Client: The target is a bacterial DUF4258 domain-containing protein.

Target sequence: MSRPDRMISSEEIEAVIWNGEVIEDYPEDRRGNSCLIWGVGEGNRVLHVVCAPKVDYLAIITAYLPDPEAWSEDFKRRKP

Starting nanobody, numbered sequentially along the chain: ELQLVESGGGLVQAGGSLTVSCAASGFTDGVIAMGWSRQAPGKERELVAGILFNGKTKYADTVKGRFTISRDNAKNTLYLQMNSLKPEDTAMYYCARKGPRLSKGGNSTYWGQGTQVTVSG

Predicted starting complex, target first:
Amino acid sequence: MSRPDRMISSEEIEAVIWNGEVIEDYPEDRRGNSCLIWGVGEGNRVLHVVCAPKVDYLAIITAYLPDPEAWSEDFKRRKP
Amino acid sequence: ELQLVESGGGLVQAGGSLTVSCAASGFTDGVIAMGWSRQAPGKERELVAGILFNGKTKYADTVKGRFTISRDNAKNTLYLQMNSLKPEDTAMYYCARKGPRLSKGGNSTYWGQGTQVTVSG
């Protein structure tokens, strides 16, 4: 059971970026070359982090707990 | 062609210093993270140091205070300054780069061929 007000900390996001796996890329994104990183955060919860590396920094676009209605059991592939 | 080329390895006496470099070429995407790993004979490859594009770094406990990772964005080059070297630091040192683009094989992390560091005495 997850609560809608549960916070995803910057430390949890960084851990996903370090240890996680790029599962989708978005080379035509207007934000530049962005990607979706899959990783495991606090309490064994799966997170998705969307980021775009820029010239001088890494832009964290969004981070969220993936919807099980939209994603496979491992949260690595989109459902049709 | 995408390449990561390590250089700067060699033989050094215990207590000495060495800088290894990793030149990246052919990459058209940005970088998420870069890092150095090492592998000694008969051991598994281990993370030595990493740097996120936002500048945050991390180090293996065995090298903290002795090694410094840095990146020169203008030259697309990653550095590892190694001070106070010990015989236990002897290993092949590999550069790694994680980017946002997936290869055809589904992998966004590239590895170099490695540069040997040997610490004697």
């Amino acid at each position: 059971m997850s609560r809608p007000d549960r916070m995803i900390s910057s430390e949890e996001i960084e851990a996903v970026i370090w240890n996680g796996e790029v599962i989708e890329d978005y080379p035509e994104d207007r934000r530049g070359n962005s990607c979706l990183i899959w990783g495991v955060g606090e309490g064994n919860r799966v997170l998705h982090v969307v980021c775009a590396p820029k010239v001088d920094y890494l832009a964290i676009i969004t981070a969220y707990l993936p919807d099980p209605e939209a994603w496979s059991e491992d949260f690595k592939r989109r459902k049709p | 062609e995408l390449q990561l080329v390590e250089s700067g390895g060699g033989l050094v006496q215990a207590g000495g210093s060495l800088t290894v470099s990793c030149a990246a070429s052919g990459f058209t995407d940005g970088v998420i993270a870069m890092g150095w790993s090492r592998q000694a004979p008969g051991k598994e490859r281990e993370l030595v140091a990493g740097i996120l594009f936002n500048g945050k770094t991390k180090y293996a406990d065995t090298v903290k205070g002795r090694f410094t990772i840095s990146r020169d964005n203008a030259k697309n080059t990653l550095y590892l300054q190694m001070n106070s070297l010990k015989p236990e630091d002897t290993a092949m040192y590999y550069c790694a780069r994680k980017g946002p683009r997936l290869s055809k094989g589904g992998n966004s992390t590239y590895w170099g061929q490695g540069t040997q560091v040997t610490v004697s005495g």

Consultant: All structures and outcomes here are computed predictions, not assay measurements.

Client: The first trial makes two swaps in the binder's CDR3, P100S and L102K. What happens?

Consultant: The modelled interface improves, and this design becomes the incumbent. S100 rests against target C35 and P53, as proline did. K102 keeps the backbone hydrogen bond to target D25 and still lies along V22, I23 and E24, trading packing against D25 for a hydrogen bond to the I23 backbone. Binder I32 also reaches target I37. The added bond may help, but neither swap is tested alone.

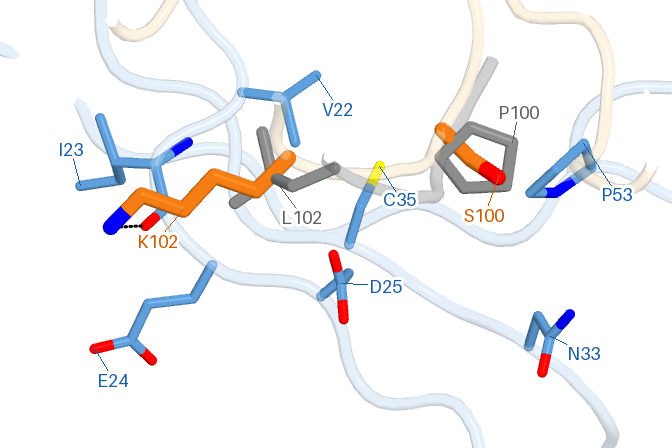
L102K and P100S near target V22 to D25, C35 and P53, with old side chains gray, new ones orange and target residues blue. In every panel, a dashed line is a polar contact in that particular model; the discussion ignores those that don't recur across predictions.

Client: What about M34S in CDR1 together with K102L?

Consultant: The modelled interface deteriorates. Binder position 34 only grazes target W18 with either side chain. Leucine gives up the hydrogen bond to the target's I23 backbone, while binder R101 gains a salt bridge with target D25. The pair leaves open which swap costs more.

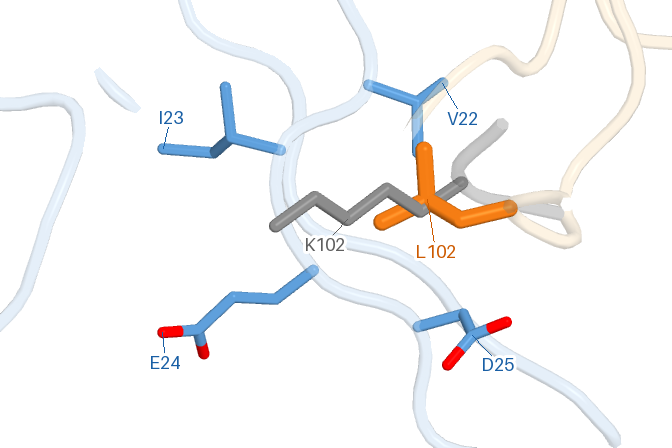
K102L beside target V22, I23, E24 and D25.

Client: And M34S alone?

Consultant: Again the modelled interface deteriorates. Binder I32 and L52 pick up contacts, but binder K98 loses its hydrogen bonds to the backbone of target I17 and W18. Since methionine hardly meets the target, I infer that it supports the binder residues that do.

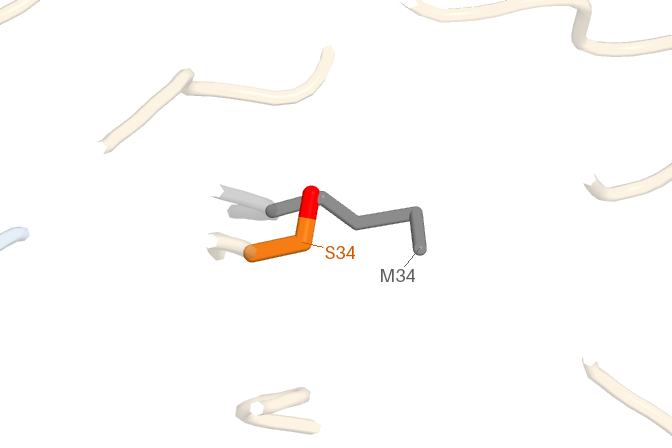
M34S, with no target residue close enough to be drawn.

Client: How does G99S in CDR3 fare?

Consultant: It makes the modelled interface deteriorate. Serine, like glycine, only brushes target V22, but binder K102 loses its bond to the target's I23 backbone. Glycine may permit a loop shape that a side chain disfavors.

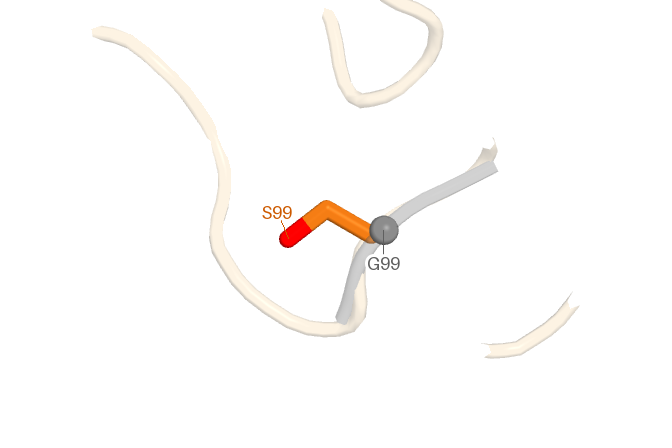
G99S, with no target residue within drawing range.

Client: Next come K56R in CDR2, and G106Q and S108M in CDR3.

Consultant: The modelled interface holds about level, so the incumbent stays. Arginine preserves the salt bridge with target E14, as another long, positive side chain might. Q106 remains peripheral, M108 loses serine's contact with target V22, and binder I32 leaves target I37, all with little net effect.

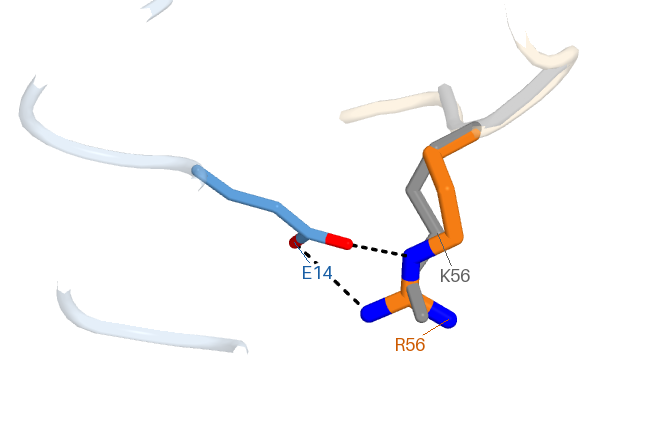
K56R beside target E14.

Client: What if CDR2 takes G50W, I51M and L52F?

Consultant: The modelled interface deteriorates. W50 settles against target W18, but M51 has no steady contact, and F52 keeps W18 while losing target E14. Binder R101 gains packing with target D25, whereas binder K98 loses its bond to the target's I17 backbone. The added bulk may crowd the area around W18.

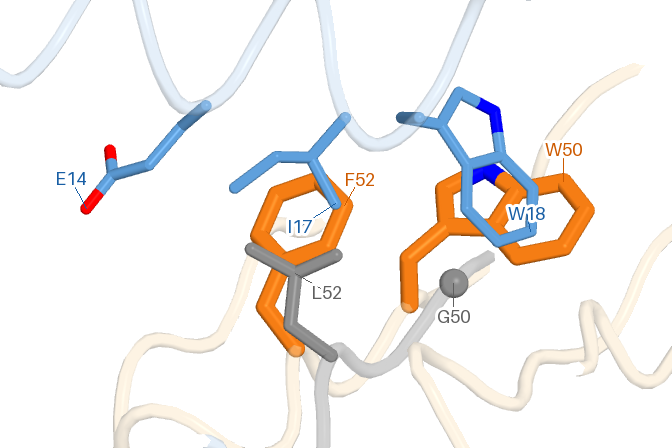
L52F and G50W near target E14, I17 and W18.

Client: And I51V on its own?

Consultant: The modelled interface is essentially unchanged, and the swap is not kept. Both branched side chains merely skim target W18, so the missing methyl group seems to matter little.

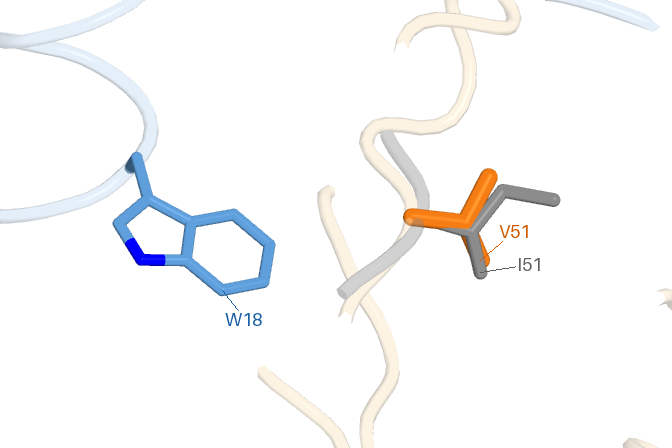
I51V near target W18.

Client: What does the same trimming do in CDR1, with I32V?

Consultant: It leaves the modelled interface about where it was. Valine keeps the contact with target L58 but no longer reaches target I37. This incumbent appears to tolerate the shorter side chain, though I32 stays.

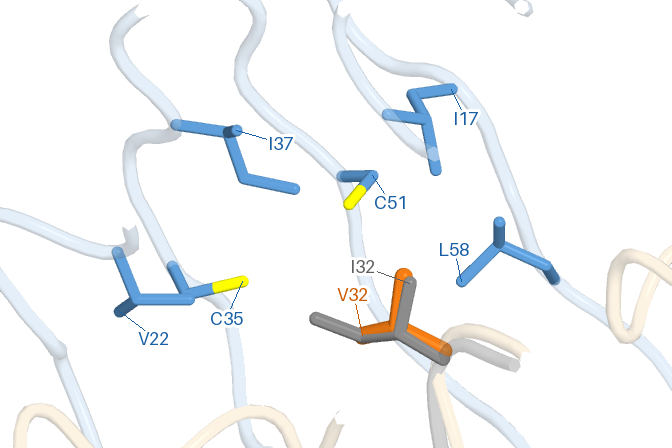
I32V among target I17, V22, C35, I37, C51 and L58.

Client: Suppose each loop changes, with V31W, N54V and R101F.

Consultant: Then the modelled interface deteriorates. W31 finds almost nothing to touch, although V54 now meets target L58 and F101 lies against target D25 and N33. Binder A33 loses target W18. An uncharged ring may suit acidic D25 less well than arginine does, but the swaps cannot be separated.

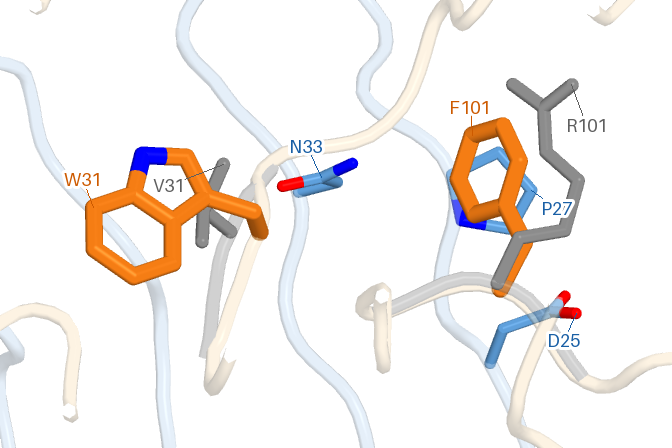
R101F and V31W, with target D25, P27 and N33.

Client: How about M34V with S100Y?

Consultant: The modelled interface deteriorates here too. Tyrosine keeps target C35 and P53, adds V22 and D25, and hydrogen-bonds to D25. However, the pose shifts: binder V31 engages the target loop at K54, D56 and Y57, while binder K58 loses target W18 and binder K102 loses target I23. Either the large ring or the loss of methionine could be responsible.

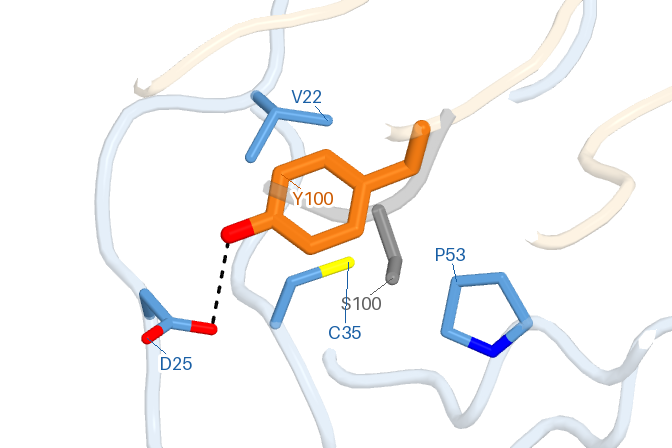
S100Y beside target V22, D25, C35 and P53.

Client: What comes of A33S, N54Y and K102L?

Consultant: The modelled interface improves, and all three swaps enter the incumbent. Where asparagine scarcely reached target L58, Y54 leans on it and hydrogen-bonds to target E14. S33 loses alanine's contact with target W18. L102 gives up the bond to target I23 but keeps its backbone bond to D25. Binder K58 gains a hydrogen bond to target N19, and binder K98 and R101 gain packing against target V22 and D25, respectively. Tyrosine, offering both a ring and a hydroxyl, is a plausible contributor, though it is not isolated.

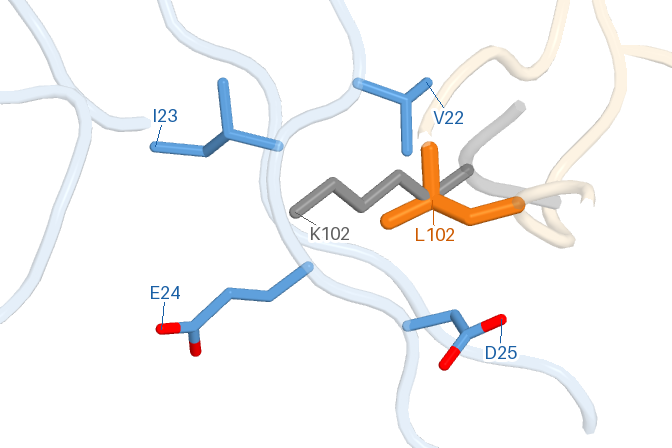
K102L along target V22, I23, E24 and D25.

Client: From there, what do Y54D, G99F and L102G do?

Consultant: The modelled interface deteriorates severely. The binder cannot be placed reliably, so there are no new contacts to read. Plausibly, aspartate is repelled by target E14, phenylalanine strains CDR3, and glycine removes the side chain that covered the target strand from V22 to D25.

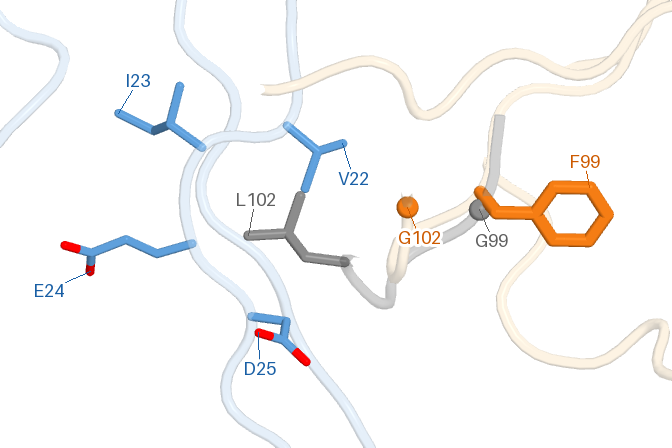
L102G and G99F, with target V22, I23, E24 and D25.

Client: And V31I, R101Y and L102V?

Consultant: With these, the modelled interface deteriorates. I31 stays marginal. Y101 touches target D25, P27 and N33 but cannot form arginine's salt bridge. V102 retains the backbone bond to D25 while losing packing there, and binder K58 loses its bond to target N19. This again suggests a preference for positive charge at binder position 101, without proving it.

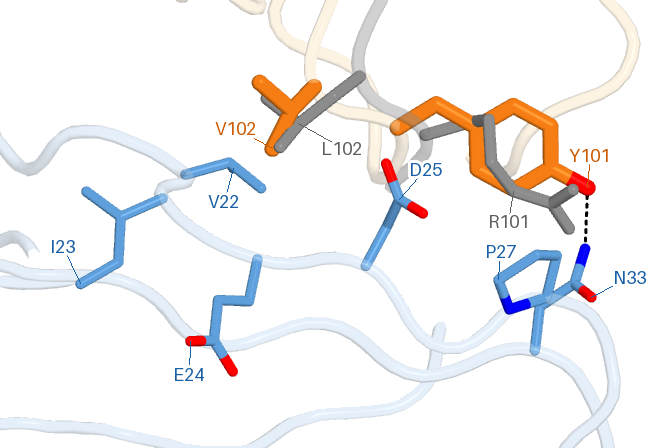
L102V and R101Y near target V22 to D25, P27 and N33.

Client: What is the result of D29F, F53S and S108N?

Consultant: The modelled interface deteriorates sharply, with no trustworthy pose emerging. In the incumbent, F53 covers the target loop from K54 to Y57, S108 meets target V22, and D29 just brushes target N33. Serine may offer that loop too little nonpolar surface, but the contacts cannot settle the cause.

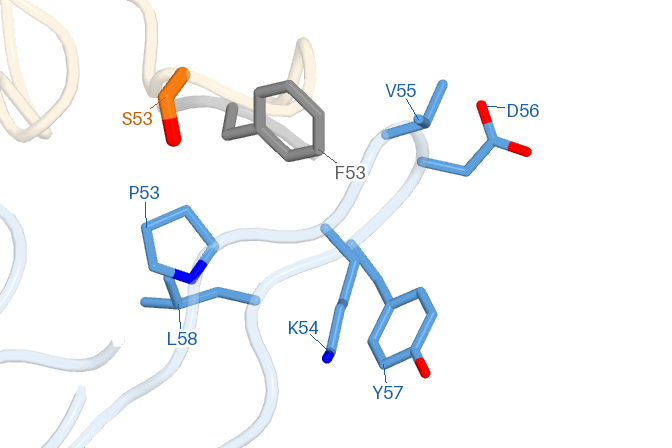
F53S, with target P53 through L58.

Client: How does the trial of G30A and K56G go?

Consultant: The modelled interface deteriorates. A30 gains target P53 and binder Y54 gains target D56, but G56 forfeits the salt bridge with target E14. Binder I32 also loses target I37, and binder F53 loses target K54 and D56. Since arginine was tolerated at binder position 56, the missing charge is a reasonable suspect.

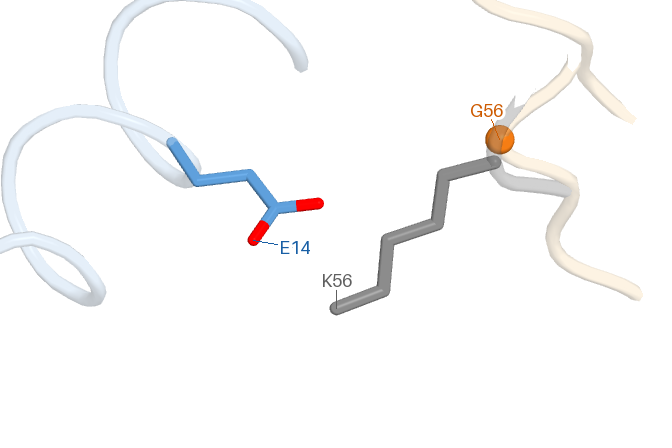
K56G near target E14.

Client: What about F53V alone?

Consultant: The modelled interface improves greatly, making this the incumbent. Valine keeps target D56 and Y57, releases K54 and V55, and adds L58. Binder framework residue N73 now hydrogen-bonds to the backbone of target V55, and binder I32 meets target P53, although binder K98 loses its packing with target V22. The credit belongs to this swap. My inference is that a compact hydrophobic side chain lets the target loop sit closer while supplying packing that serine would lack.

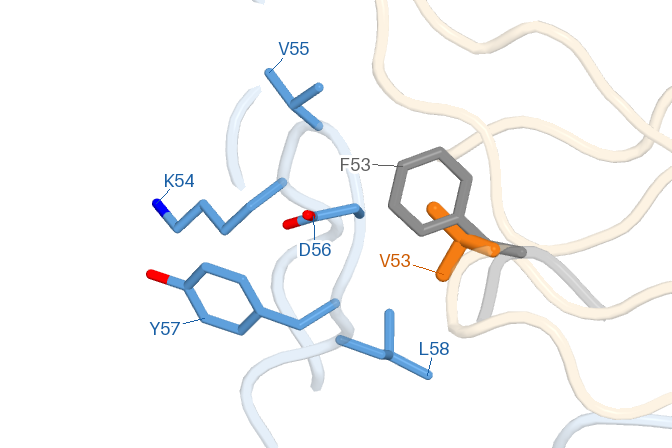
F53V beside target K54, V55, D56, Y57 and L58.

Client: What does I32V do on this incumbent?

Consultant: This time the modelled interface deteriorates badly. Isoleucine rested against target P53, whereas valine only skims target G20. The same swap was neutral earlier, so the new arrangement seems to depend on isoleucine's reach. Tolerance in one design need not carry over to another.

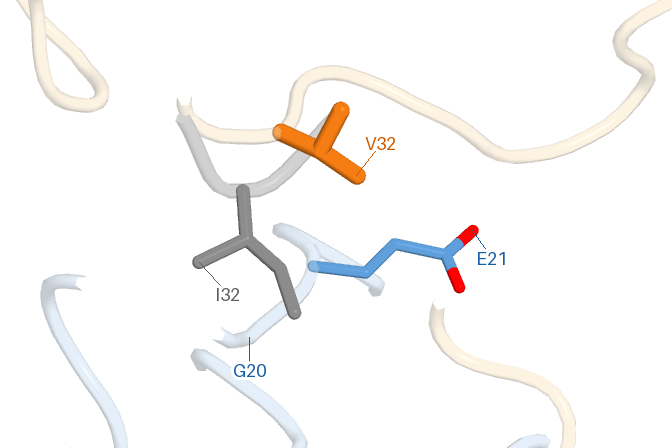
I32V near target G20 and E21, with the old binder laid onto the new pose.

Client: And I51V, L52I and Y54F in CDR2?

Consultant: Together they make the modelled interface deteriorate. V51 remains marginal, I52 keeps target W18 but trades E14 for I17, and binder K98 regains target V22. F54 still meets target L58 but has no hydroxyl to bond with E14. Reduced engagement of E14 is a likely explanation, with positions 52 and 54 both implicated.

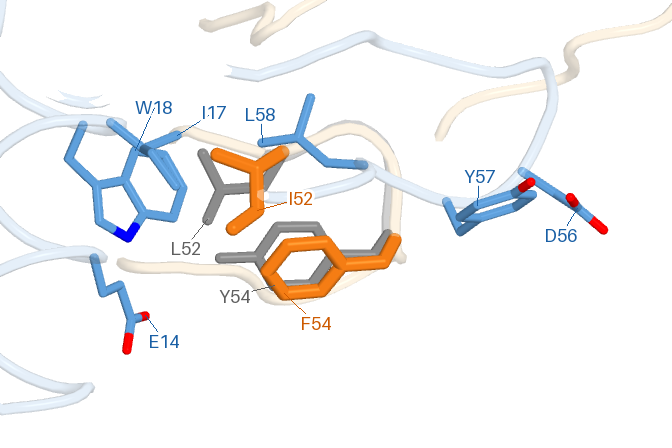
Y54F and L52I near target E14, I17, W18 and D56 to L58.

Client: What happens with T28Y, I32Y and G99V?

Consultant: The modelled interface deteriorates. Y28 makes no lasting contact, and V99 only grazes target V22. Y32 spreads across target I17, V22, I37 and P53, yet hydrogen bonds to the target backbone disappear: from binder N73 to V55, and from binder K98 to I17 and G20. The larger ring or the loss of glycine may displace these partners, and the extra packing apparently does not compensate.

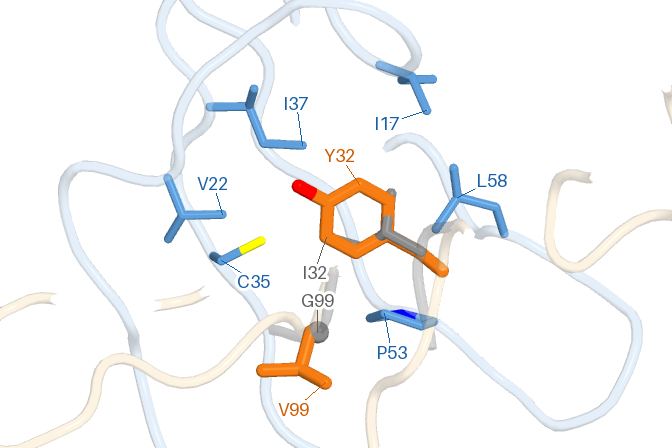
I32Y and G99V among target I17, V22, C35, I37, P53 and L58.

Client: Which design comes out best overall?

Consultant: The incumbent from the F53V trial, whose modelled interface is confidently predicted and far better than the starting one. It carries A33S, F53V, N54Y and P100S, with position 102 back at leucine.

Final sequence: ELQLVESGGGLVQAGGSLTVSCAASGFTDGVISMGWSRQAPGKERELVAGILVYGKTKYADTVKGRFTISRDNAKNTLYLQMNSLKPEDTAMYYCARKGSRLSKGGNSTYWGQGTQVTVSG

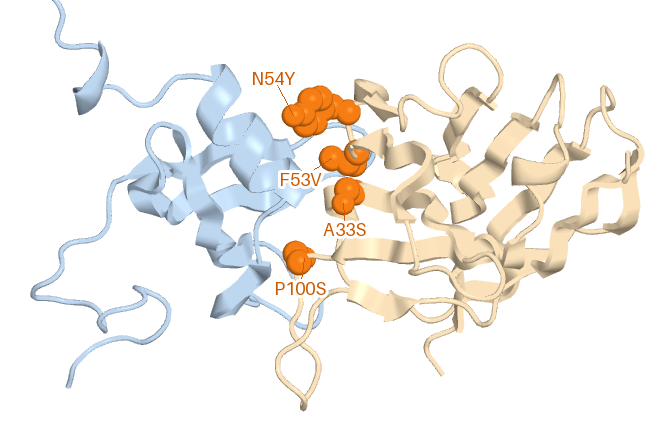
The whole final complex, with the target pale blue, the binder pale orange and side chains that differ from the start as orange spheres.

Client: So what does this target want from a binder?

Consultant: In CDR2, the predictions favor a compact hydrophobic residue at 53 against target D56, Y57 and L58, with framework N73 bonding to the target's V55 backbone. Alongside that valine, they favor isoleucine at 32 against target P53. Single swaps support both choices, as well as keeping binder M34 and G99, which hardly touch the target.

The other preferences rest on combined swaps and retained contacts. Target E14 is met by the binder's leucine at 52, tyrosine at 54 and positive side chain at 56, while binder K58 engages target W18 and N19. In CDR3, lysine at 98 bonds to the backbone of target I17, W18 and G20, and a small residue at 100 fits against target C35 and P53. Arginine at 101 pairs with target D25, and leucine at 102 follows the target strand, where lysine also fits.

The predictions argue against crowding target W18, placing large rings at binder positions 32 or 100, stripping the packing from 53 or 102, and removing the partners of target E14 and D25. Added contact area repeatedly fails to help when hydrogen bonds to the target backbone are lost along the way.